Designing an antibody Fv against NusB

The target is the transcription antitermination protein NusB from Francisellaceae.

Target sequence (residues written without a prefix): MKTTARARNNARLYAVQALYQKKIADNTFSELKIQYYADNADRHYTDWDLFYRLIDAVKTNQDTIDKYIKENSSNGVESINYVDYAVLQVAIAELIECLENPYQVIIKEYVEICYSMGTEEGYKFINAVLQNLAKSIRCEE

Starting Fv (heavy chain H:, light chain L:, each numbered sequentially): VH: QVQLQESGPGLVKPSQTLSLTCSFSGFPLSTKTLEVGWIRQPSGKGLEWLAYIFKSGRTVYNPSLKSRLTISKDTSKNQVSLKITSVTAADTAVYFCARHDDWKFDYWGQGTLVTVSS VL: DIQMTQSTSSLSASVGDRVTITCRASQRISNYVAWYQQKPGKAVKLLIYYASNLASGVPSRFSGSGSGTDYTLTISSLQQEDFATYFCQQLAYPPFTFGQGTKLEIK

The two are predicted to dock like this:
Amino acid sequence: MKTTARARNNARLYAVQALYQKKIADNTFSELKIQYYADNADRHYTDWDLFYRLIDAVKTNQDTIDKYIKENSSNGVESINYVDYAVLQVAIAELIECLENPYQVIIKEYVEICYSMGTEEGYKFINAVLQNLAKSIRCEE
Amino acid sequence: QVQLQESGPGLVKPSQTLSLTCSFSGFPLSTKTLEVGWIRQPSGKGLEWLAYIFKSGRTVYNPSLKSRLTISKDTSKNQVSLKITSVTAADTAVYFCARHDDWKFDYWGQGTLVTVSS
Amino acid sequence: DIQMTQSTSSLSASVGDRVTITCRASQRISNYVAWYQQKPGKAVKLLIYYASNLASGVPSRFSGSGSGTDYTLTISSLQQEDFATYFCQQLAYPPFTFGQGTKLEIK
């Protein structure tokens, strides 16, 4: 049975938070997965299978994700704040590996996450980057 | 080559604190690859995971025992310790420490028997 | 807690047999399954991790498969040294529970 949209969006939000944490602290991917589950499993209905898949997809596709972000950052990768970078990492990973999720849904949800967590203007940047990347990553949709 | 060795008291009286030590050779605990879990096996029964300590020092415990468990590491002694408070006969088991690496427990100690008896 | 169920506690087989041991999780665990071999007086030995990866130094007659909630350890041609107790473990969600074990005995 497919989880609810809310449970999947909680998974996406936790994944972004975990990647942001990894950027500012020396945590391993496995530590982040286990700790987020242990801290939050009883608090909010969450698609933990999707959360784990997203973290693993970021790990597996690190080089590709970094390349895509670099290609879409005219002001240089270093100009991207850590929240926006974490959003891009997880969103691009979902586009690459979670083909059952429509790319329009993915983009919408990560733009909303960026709006709630990021800088006031960051969501426009995220939307532009993800729309462009979806053309190549999901060209057969 | 990584080797793990458990040591413990052998016999502990009920209500006391059980203290166990896992010592390592072939790897200093200061390396980024050393994460450790504790597992126990009562006589003739299955394996029960107890606790886990990450490279960072963060800990995760089996919820059924977590109020009684403390795992810690001492990098100067190259050791990881487990304490179990308020022991009962149900805590009688062989206790193993094991190295965790990338979602597997790949090296285990031989185990140490702890008996809780008056 | 995630329950790991090995439906068979004891299994008899002969040298040369193909043996399968199954393990069922009470919920999806994203292939975070390890298989272990335990013999009396010996350290526990890792065989398989992440459902299908063969651990270093383990003979190629051992293999793992499965996904979702159903996982399998296979020994393609049983050898004399393979008579032991086999445990699965999930490592997805703490507590990292084990199956109850399957004792593989000489027929």

All structures and binding effects here are model predictions, and experiments might show something different.

1. Problem: What does L:A92->V/L:Y93->I, in CDR-L3, do to the starting design, the first parent? Solution: Predicted binding is far weaker, and the parent stays. In the parent, the L:A92 backbone hydrogen-bonds to Y52, while L:Y93 rests against Y37, W48 and Y52. The variant has no reliable placement on the target. Two beta-branched side chains may fit this aromatic patch poorly.

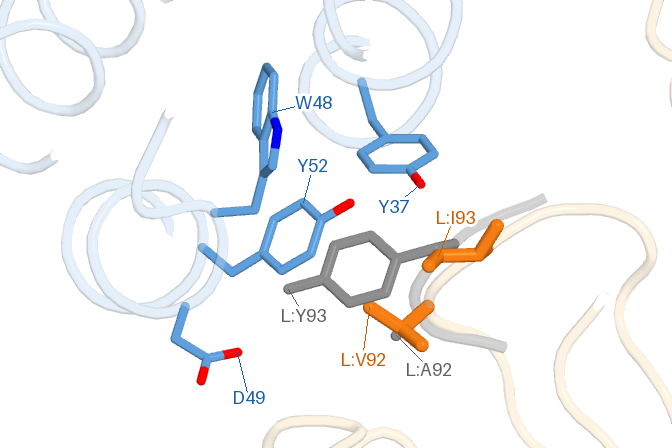
L:A92->V/L:Y93->I near Y37, W48, D49 and Y52, with old side chains gray, new ones orange and target residues blue. The close-ups each come from a single predicted structure, whose polar contacts are dashed; some don't hold up in repeat predictions, and the text doesn't count them.

2. Problem: How does H:L29->S/L:A92->K, in CDR-H1 and CDR-L3, fare? Solution: Computed binding goes up sharply, making this the parent. L:K92 keeps the backbone hydrogen bond to Y52, lies against that residue and forms a salt bridge with D49. Lysine plausibly suits the spot because its long hydrocarbon stem ends in a positive charge. H:29 has no steady contact before or after, though it could act indirectly. Elsewhere, H:E35 and H:K55 meet T28 and H:D102 pairs with K33, while H:W103 loses its packing against S30, K33 and I34.

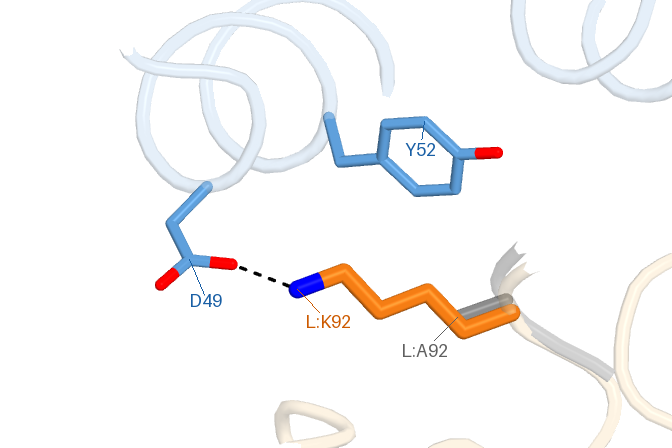
L:A92->K with target residues D49 and Y52.

3. Problem: What follows from H:F54->Y/H:W103->D, in CDR-H2 and CDR-H3? Solution: Predicted binding is stronger, and both changes carry forward. Either ring at H:54 covers E31 and I34. Where tryptophan leaned on D56, H:D103 hydrogen-bonds to S30 through backbone and side chain and takes over the K33 salt bridge from H:D102. It also inherits the closeness to negatively charged D56, a cost the polar bonds may outweigh.

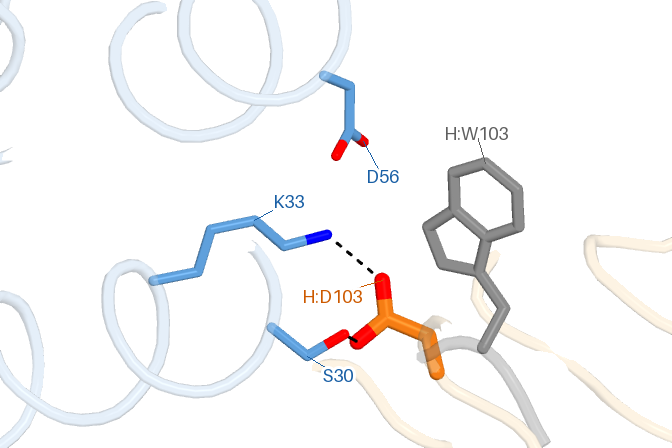
H:W103->D beside the target's S30, K33 and D56.

4. Problem: Which way does H:R58->S/L:P94->L, in CDR-H2 and CDR-L3, move the prediction? Solution: Computed binding goes down, so the parent stands. H:R58 lies along Q35 and forms a salt bridge with D39, whereas the short, neutral serine only grazes E31. Leucine keeps proline's contact with I34, and H:K55 gains one with D26. Losing arginine's reach and charge is the likelier cause.

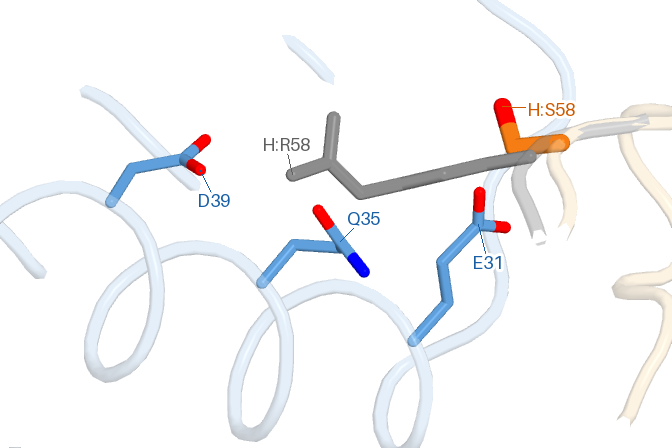
H:R58->S with target residues E31, Q35 and D39.

5. Problem: What happens with H:Y54->F/H:F105->Q, in CDR-H2 and CDR-H3? Solution: Computed binding goes up, and this becomes the parent. The restored phenylalanine still covers E31 and I34, so that contact needs no hydroxyl. Neither residue at H:105 steadily touches the target. Elsewhere, H:K55 gains a hydrogen bond to the D26 backbone, H:H100 gains one to S30, and L:P94 meets Y37. The loops may settle differently, but contacts at the changed positions do not explain the gain.

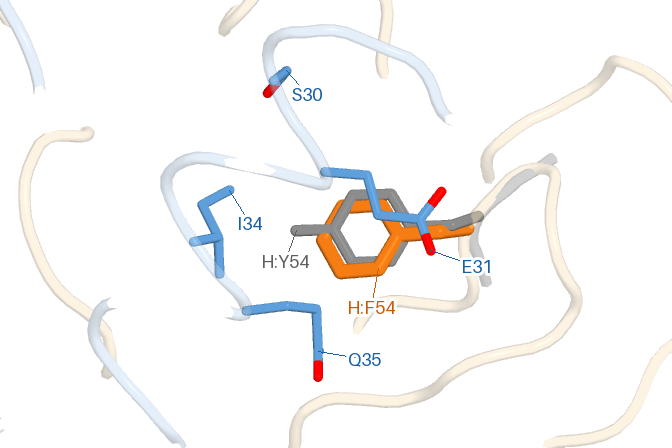
H:Y54->F among the target's S30, E31, I34 and Q35.

6. Problem: How does H:K55->Q/H:D102->W, in CDR-H2 and CDR-H3, compare with the parent? Solution: Predicted binding is weaker, and neither change is kept. Glutamine still touches T28 but loses lysine's salt bridge and hydrogen bond with D26. Tryptophan trades the K59 salt bridge for packing across F29, S30, K33, D56 and K59. L:S30 gains a hydrogen bond to D49, but those from H:D103 to S30 and L:Y32 to K33 disappear. On this polar surface, bulk seems a poor substitute for paired charges.

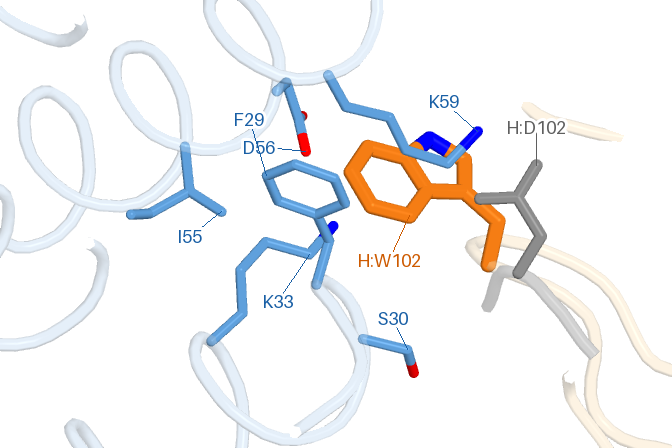
H:D102->W with target residues F29, S30, K33, I55, D56 and K59.

7. Problem: What is the effect of H:K55->R/H:S56->H, both in CDR-H2? Solution: Computed binding goes down, leaving the parent in place. Arginine preserves both links to D26 but gives up T28. Histidine exchanges serine's hydrogen bond to E31 for one to the A25 backbone and rests against N27. These new contacts apparently do not repay those lost at T28 and E31.

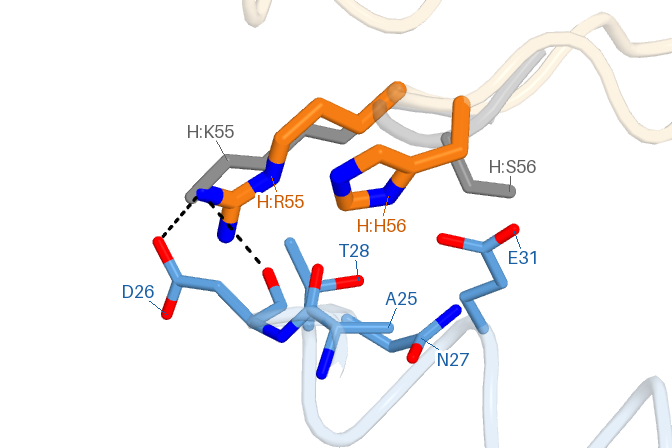
H:K55->R/H:S56->H near the target's A25, D26, N27, T28 and E31.

8. Problem: How does H:F54->H/H:D102->S, in CDR-H2 and CDR-H3, turn out? Solution: Predicted binding is much weaker, and the parent stays. The variant's position on the target is uncertain, so its contacts are unknown. Histidine is a more polar partner for I34 than phenylalanine, and serine cannot form the K59 salt bridge. Either could contribute.

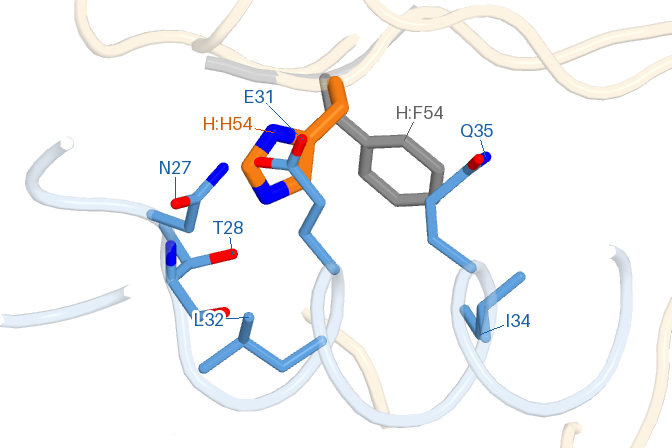
H:F54->H laid onto the parent's pose, near target residues E31, I34 and Q35.

9. Problem: What comes of H:D103->Q/L:P94->Y, in the two CDR3 loops? Solution: Computed binding goes down, and the pair is dropped. Neutral glutamine only brushes K33, losing the salt bridge there and the hydrogen bond to S30. Tyrosine meets A38 instead of I34 and Y37, where proline sat. Both lost charge and altered fit may matter.

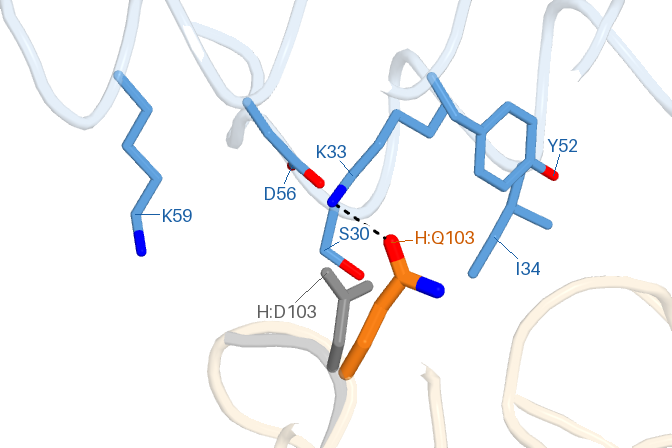
H:D103->Q with target residues S30, K33, I34, Y52, D56 and K59.

10. Problem: What if H:D103->W/L:K92->A returns these CDR3 positions to their starting residues? Solution: Predicted binding is far weaker, so the parent is retained. Tryptophan touches and hydrogen-bonds to D56 but gives up S30 and K33. Alanine keeps only the backbone bond to Y52. The salt bridges to K33 and D49 are gone, and a new hydrogen bond from L:S30 to D49 seems insufficient to replace them.

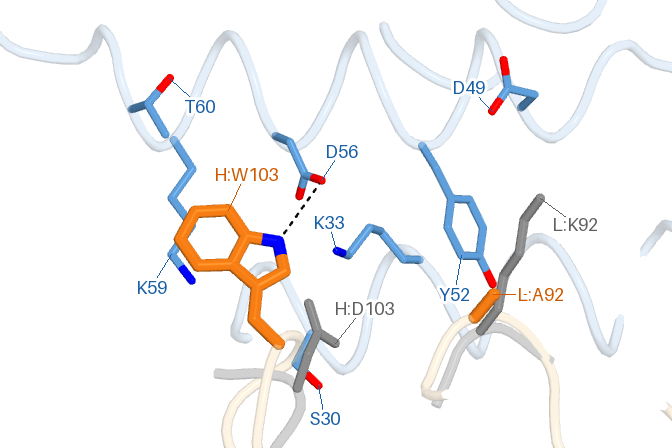
H:D103->W/L:K92->A near the target's S30, K33, D49, Y52 and D56.

11. Problem: Where does H:R58->E/L:Y32->E, in CDR-H2 and CDR-L1, lead? Solution: Computed binding goes down steeply, and the parent stands. No dependable bound arrangement emerges. In the parent, H:R58 pairs with D39, while L:Y32 hydrogen-bonds to K33 and D56 and lies against Y52. The glutamates would remove that ring and put negative charges near D39 and D56, probably causing repulsion.

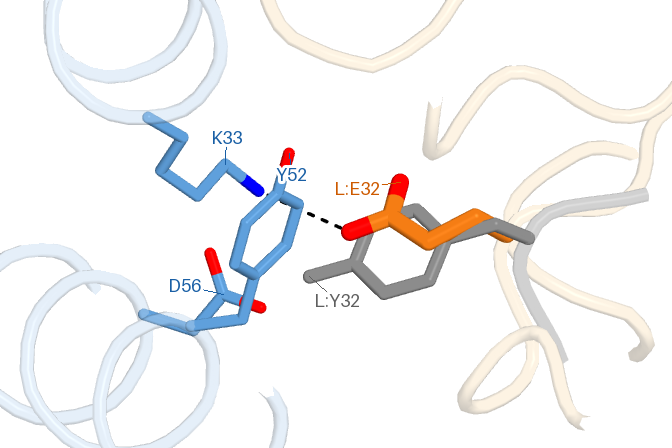
L:Y32->E with target residues K33, Y52 and D56.

12. Problem: What does H:R58->A/L:Y93->L, in CDR-H2 and CDR-L3, produce? Solution: Predicted binding is much weaker, and both changes are discarded. Alanine loses Q35 and D39 and scarcely reaches E31. Leucine holds Y37 but not Y52, suggesting that greasiness alone cannot replace a ring spanning both. The hydrogen bonds from H:D103 to S30 and L:Y32 to K33 also vanish, as does L:P94's contact with Y37.

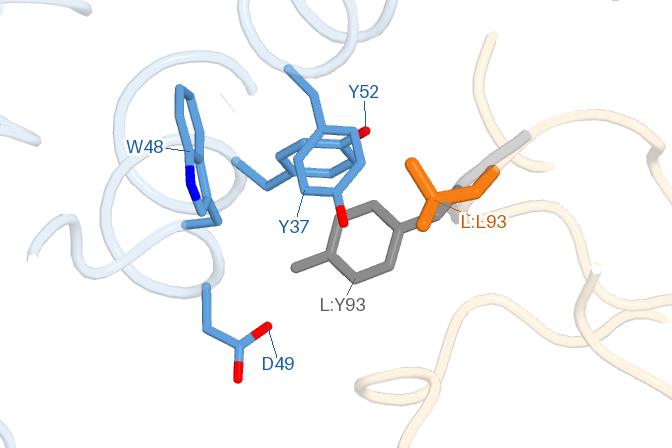
L:Y93->L beside the target's Y37, W48, D49 and Y52.

13. Problem: How does the design respond to H:F54->K/H:R58->T, both in CDR-H2? Solution: Computed binding goes down greatly, with the parent retained. The model cannot place the variant with confidence. Lysine might complement E31, but it lacks a flat face for I34, and threonine has neither the length nor the charge that arginine offers D39.

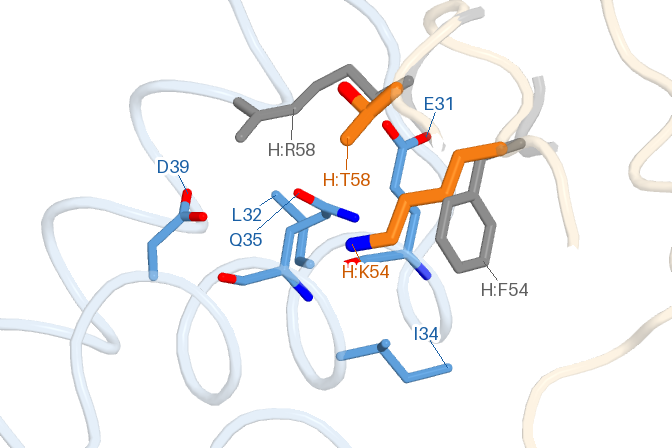
H:F54->K/H:R58->T laid onto the parent's pose, near target residues E31, I34, Q35 and D39.

14. Problem: What results from H:D103->T/L:Y93->S, in the two CDR3 loops? Solution: Predicted binding is far weaker, and neither change carries forward. Threonine loses S30 and only skims K33, while serine loses Y52 and hardly meets Y37. L:P94 also leaves Y37. H:D102 picks up S30 and the K33 salt bridge, at the price of nearing D56, but this presumably cannot repair the lost aromatic packing.

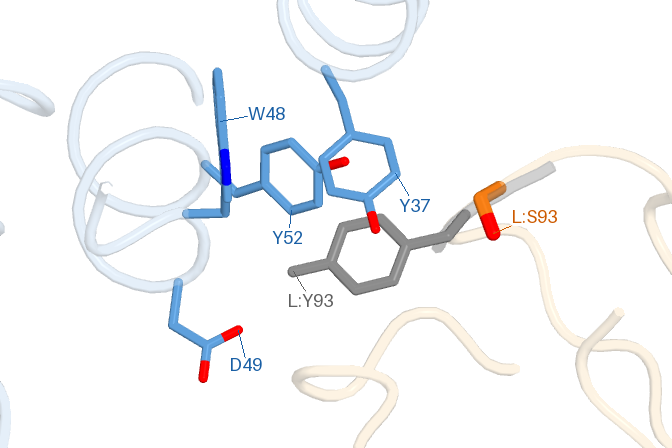
L:Y93->S with target residues Y37, W48, D49 and Y52.

15. Problem: How does H:V36->A/L:K92->A, in CDR-H1 and CDR-L3, perform? Solution: Computed binding goes down, and the parent remains. L:A92 again keeps its backbone bond but loses the D49 salt bridge and Y52 packing, while L:S30 hydrogen-bonds to D49. This fits a useful role for lysine, although H:36, which has no steady target contact in either form, could affect the antibody's own structure.

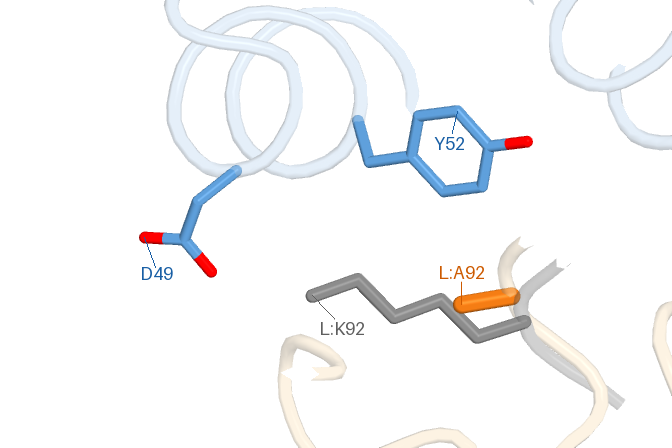
L:K92->A beside the target's D49 and Y52.

16. Problem: What is predicted for H:E35->Y/H:F54->H, in CDR-H1 and CDR-H2? Solution: Predicted binding is much weaker, so the parent stays. The modelled complex is too uncertain to supply contacts. In the parent, H:E35 touches and hydrogen-bonds to T28 despite lying near the like-charged E31. Tyrosine would relieve that repulsion but may crowd the site, while histidine may cover I34 less well.

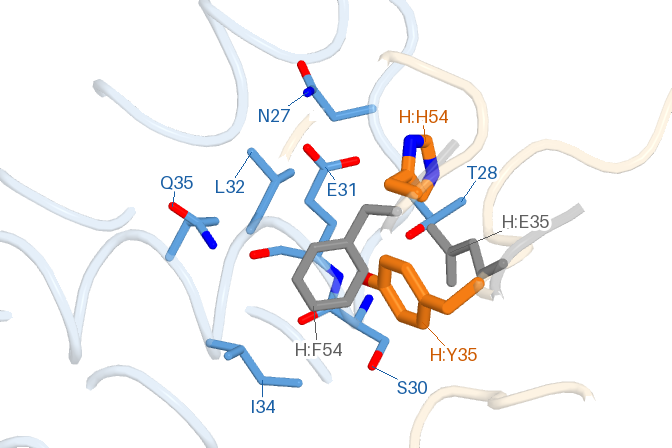
H:E35->Y/H:F54->H laid onto the parent's pose, near target residues T28, S30, E31 and I34.

17. Problem: What about H:E35->N/H:F54->K at the same positions? Solution: Computed binding goes down sharply, and the parent is kept. Again no trustworthy placement is found. Asparagine may be too short to hold T28, and lysine removes the ring over E31 and I34. Every variant with histidine or lysine at H:54 fares badly, though each carries a second change.

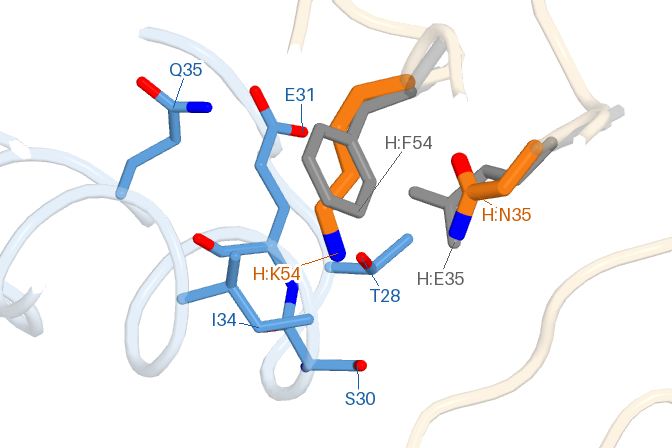
H:E35->N/H:F54->K laid onto the parent's pose, near target residues T28, S30, E31, I34 and Q35.

The best design comes from trial 5. It carries H:L29->S/H:W103->D/H:F105->Q/L:A92->K, has a confidently modelled interface, and its predicted binding is far stronger than the starting design's.

Final sequence: VH: QVQLQESGPGLVKPSQTLSLTCSFSGFPSSTKTLEVGWIRQPSGKGLEWLAYIFKSGRTVYNPSLKSRLTISKDTSKNQVSLKITSVTAADTAVYFCARHDDDKQDYWGQGTLVTVSS VL: DIQMTQSTSSLSASVGDRVTITCRASQRISNYVAWYQQKPGKAVKLLIYYASNLASGVPSRFSGSGSGTDYTLTISSLQQEDFATYFCQQLKYPPFTFGQGTKLEIK

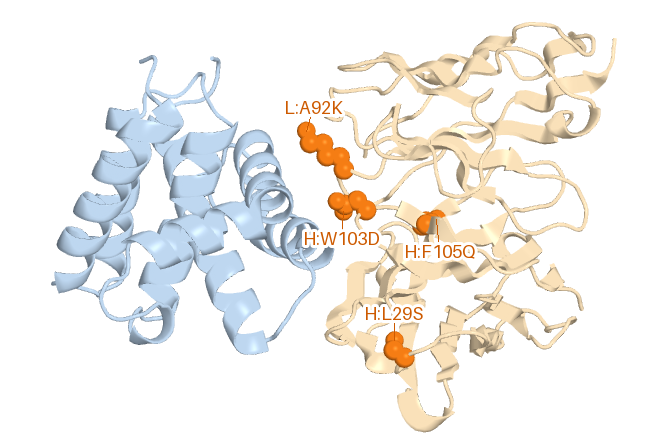
The final complex, with the target pale blue, the binder pale orange and side chains that differ from the start as orange spheres.

Against NusB, the predictions favor matched charges around a compact set of hydrophobic contacts. They favor positive side chains at H:K55, H:R58 and L:K92, facing D26, D39 and D49, and negative ones at H:D102 and H:D103, facing K59 and K33. A largely nonpolar ring at H:54 covers I34 together with L:P94 and L:F96. L:Y93 spans Y37 and Y52, while L:Y32 combines packing against Y52 with hydrogen bonds to K33 and D56. The polar H:E35, H:S56 and H:H100 add hydrogen bonds to T28, E31 and S30.

Because the changes come in pairs, these single-position preferences are inferences. With that limit, the predictions disfavor trading salt bridges for bulk or neutral side chains, placing acids at H:58 and L:32, and replacing the rings at H:54 and L:93 with strongly polar or aliphatic residues.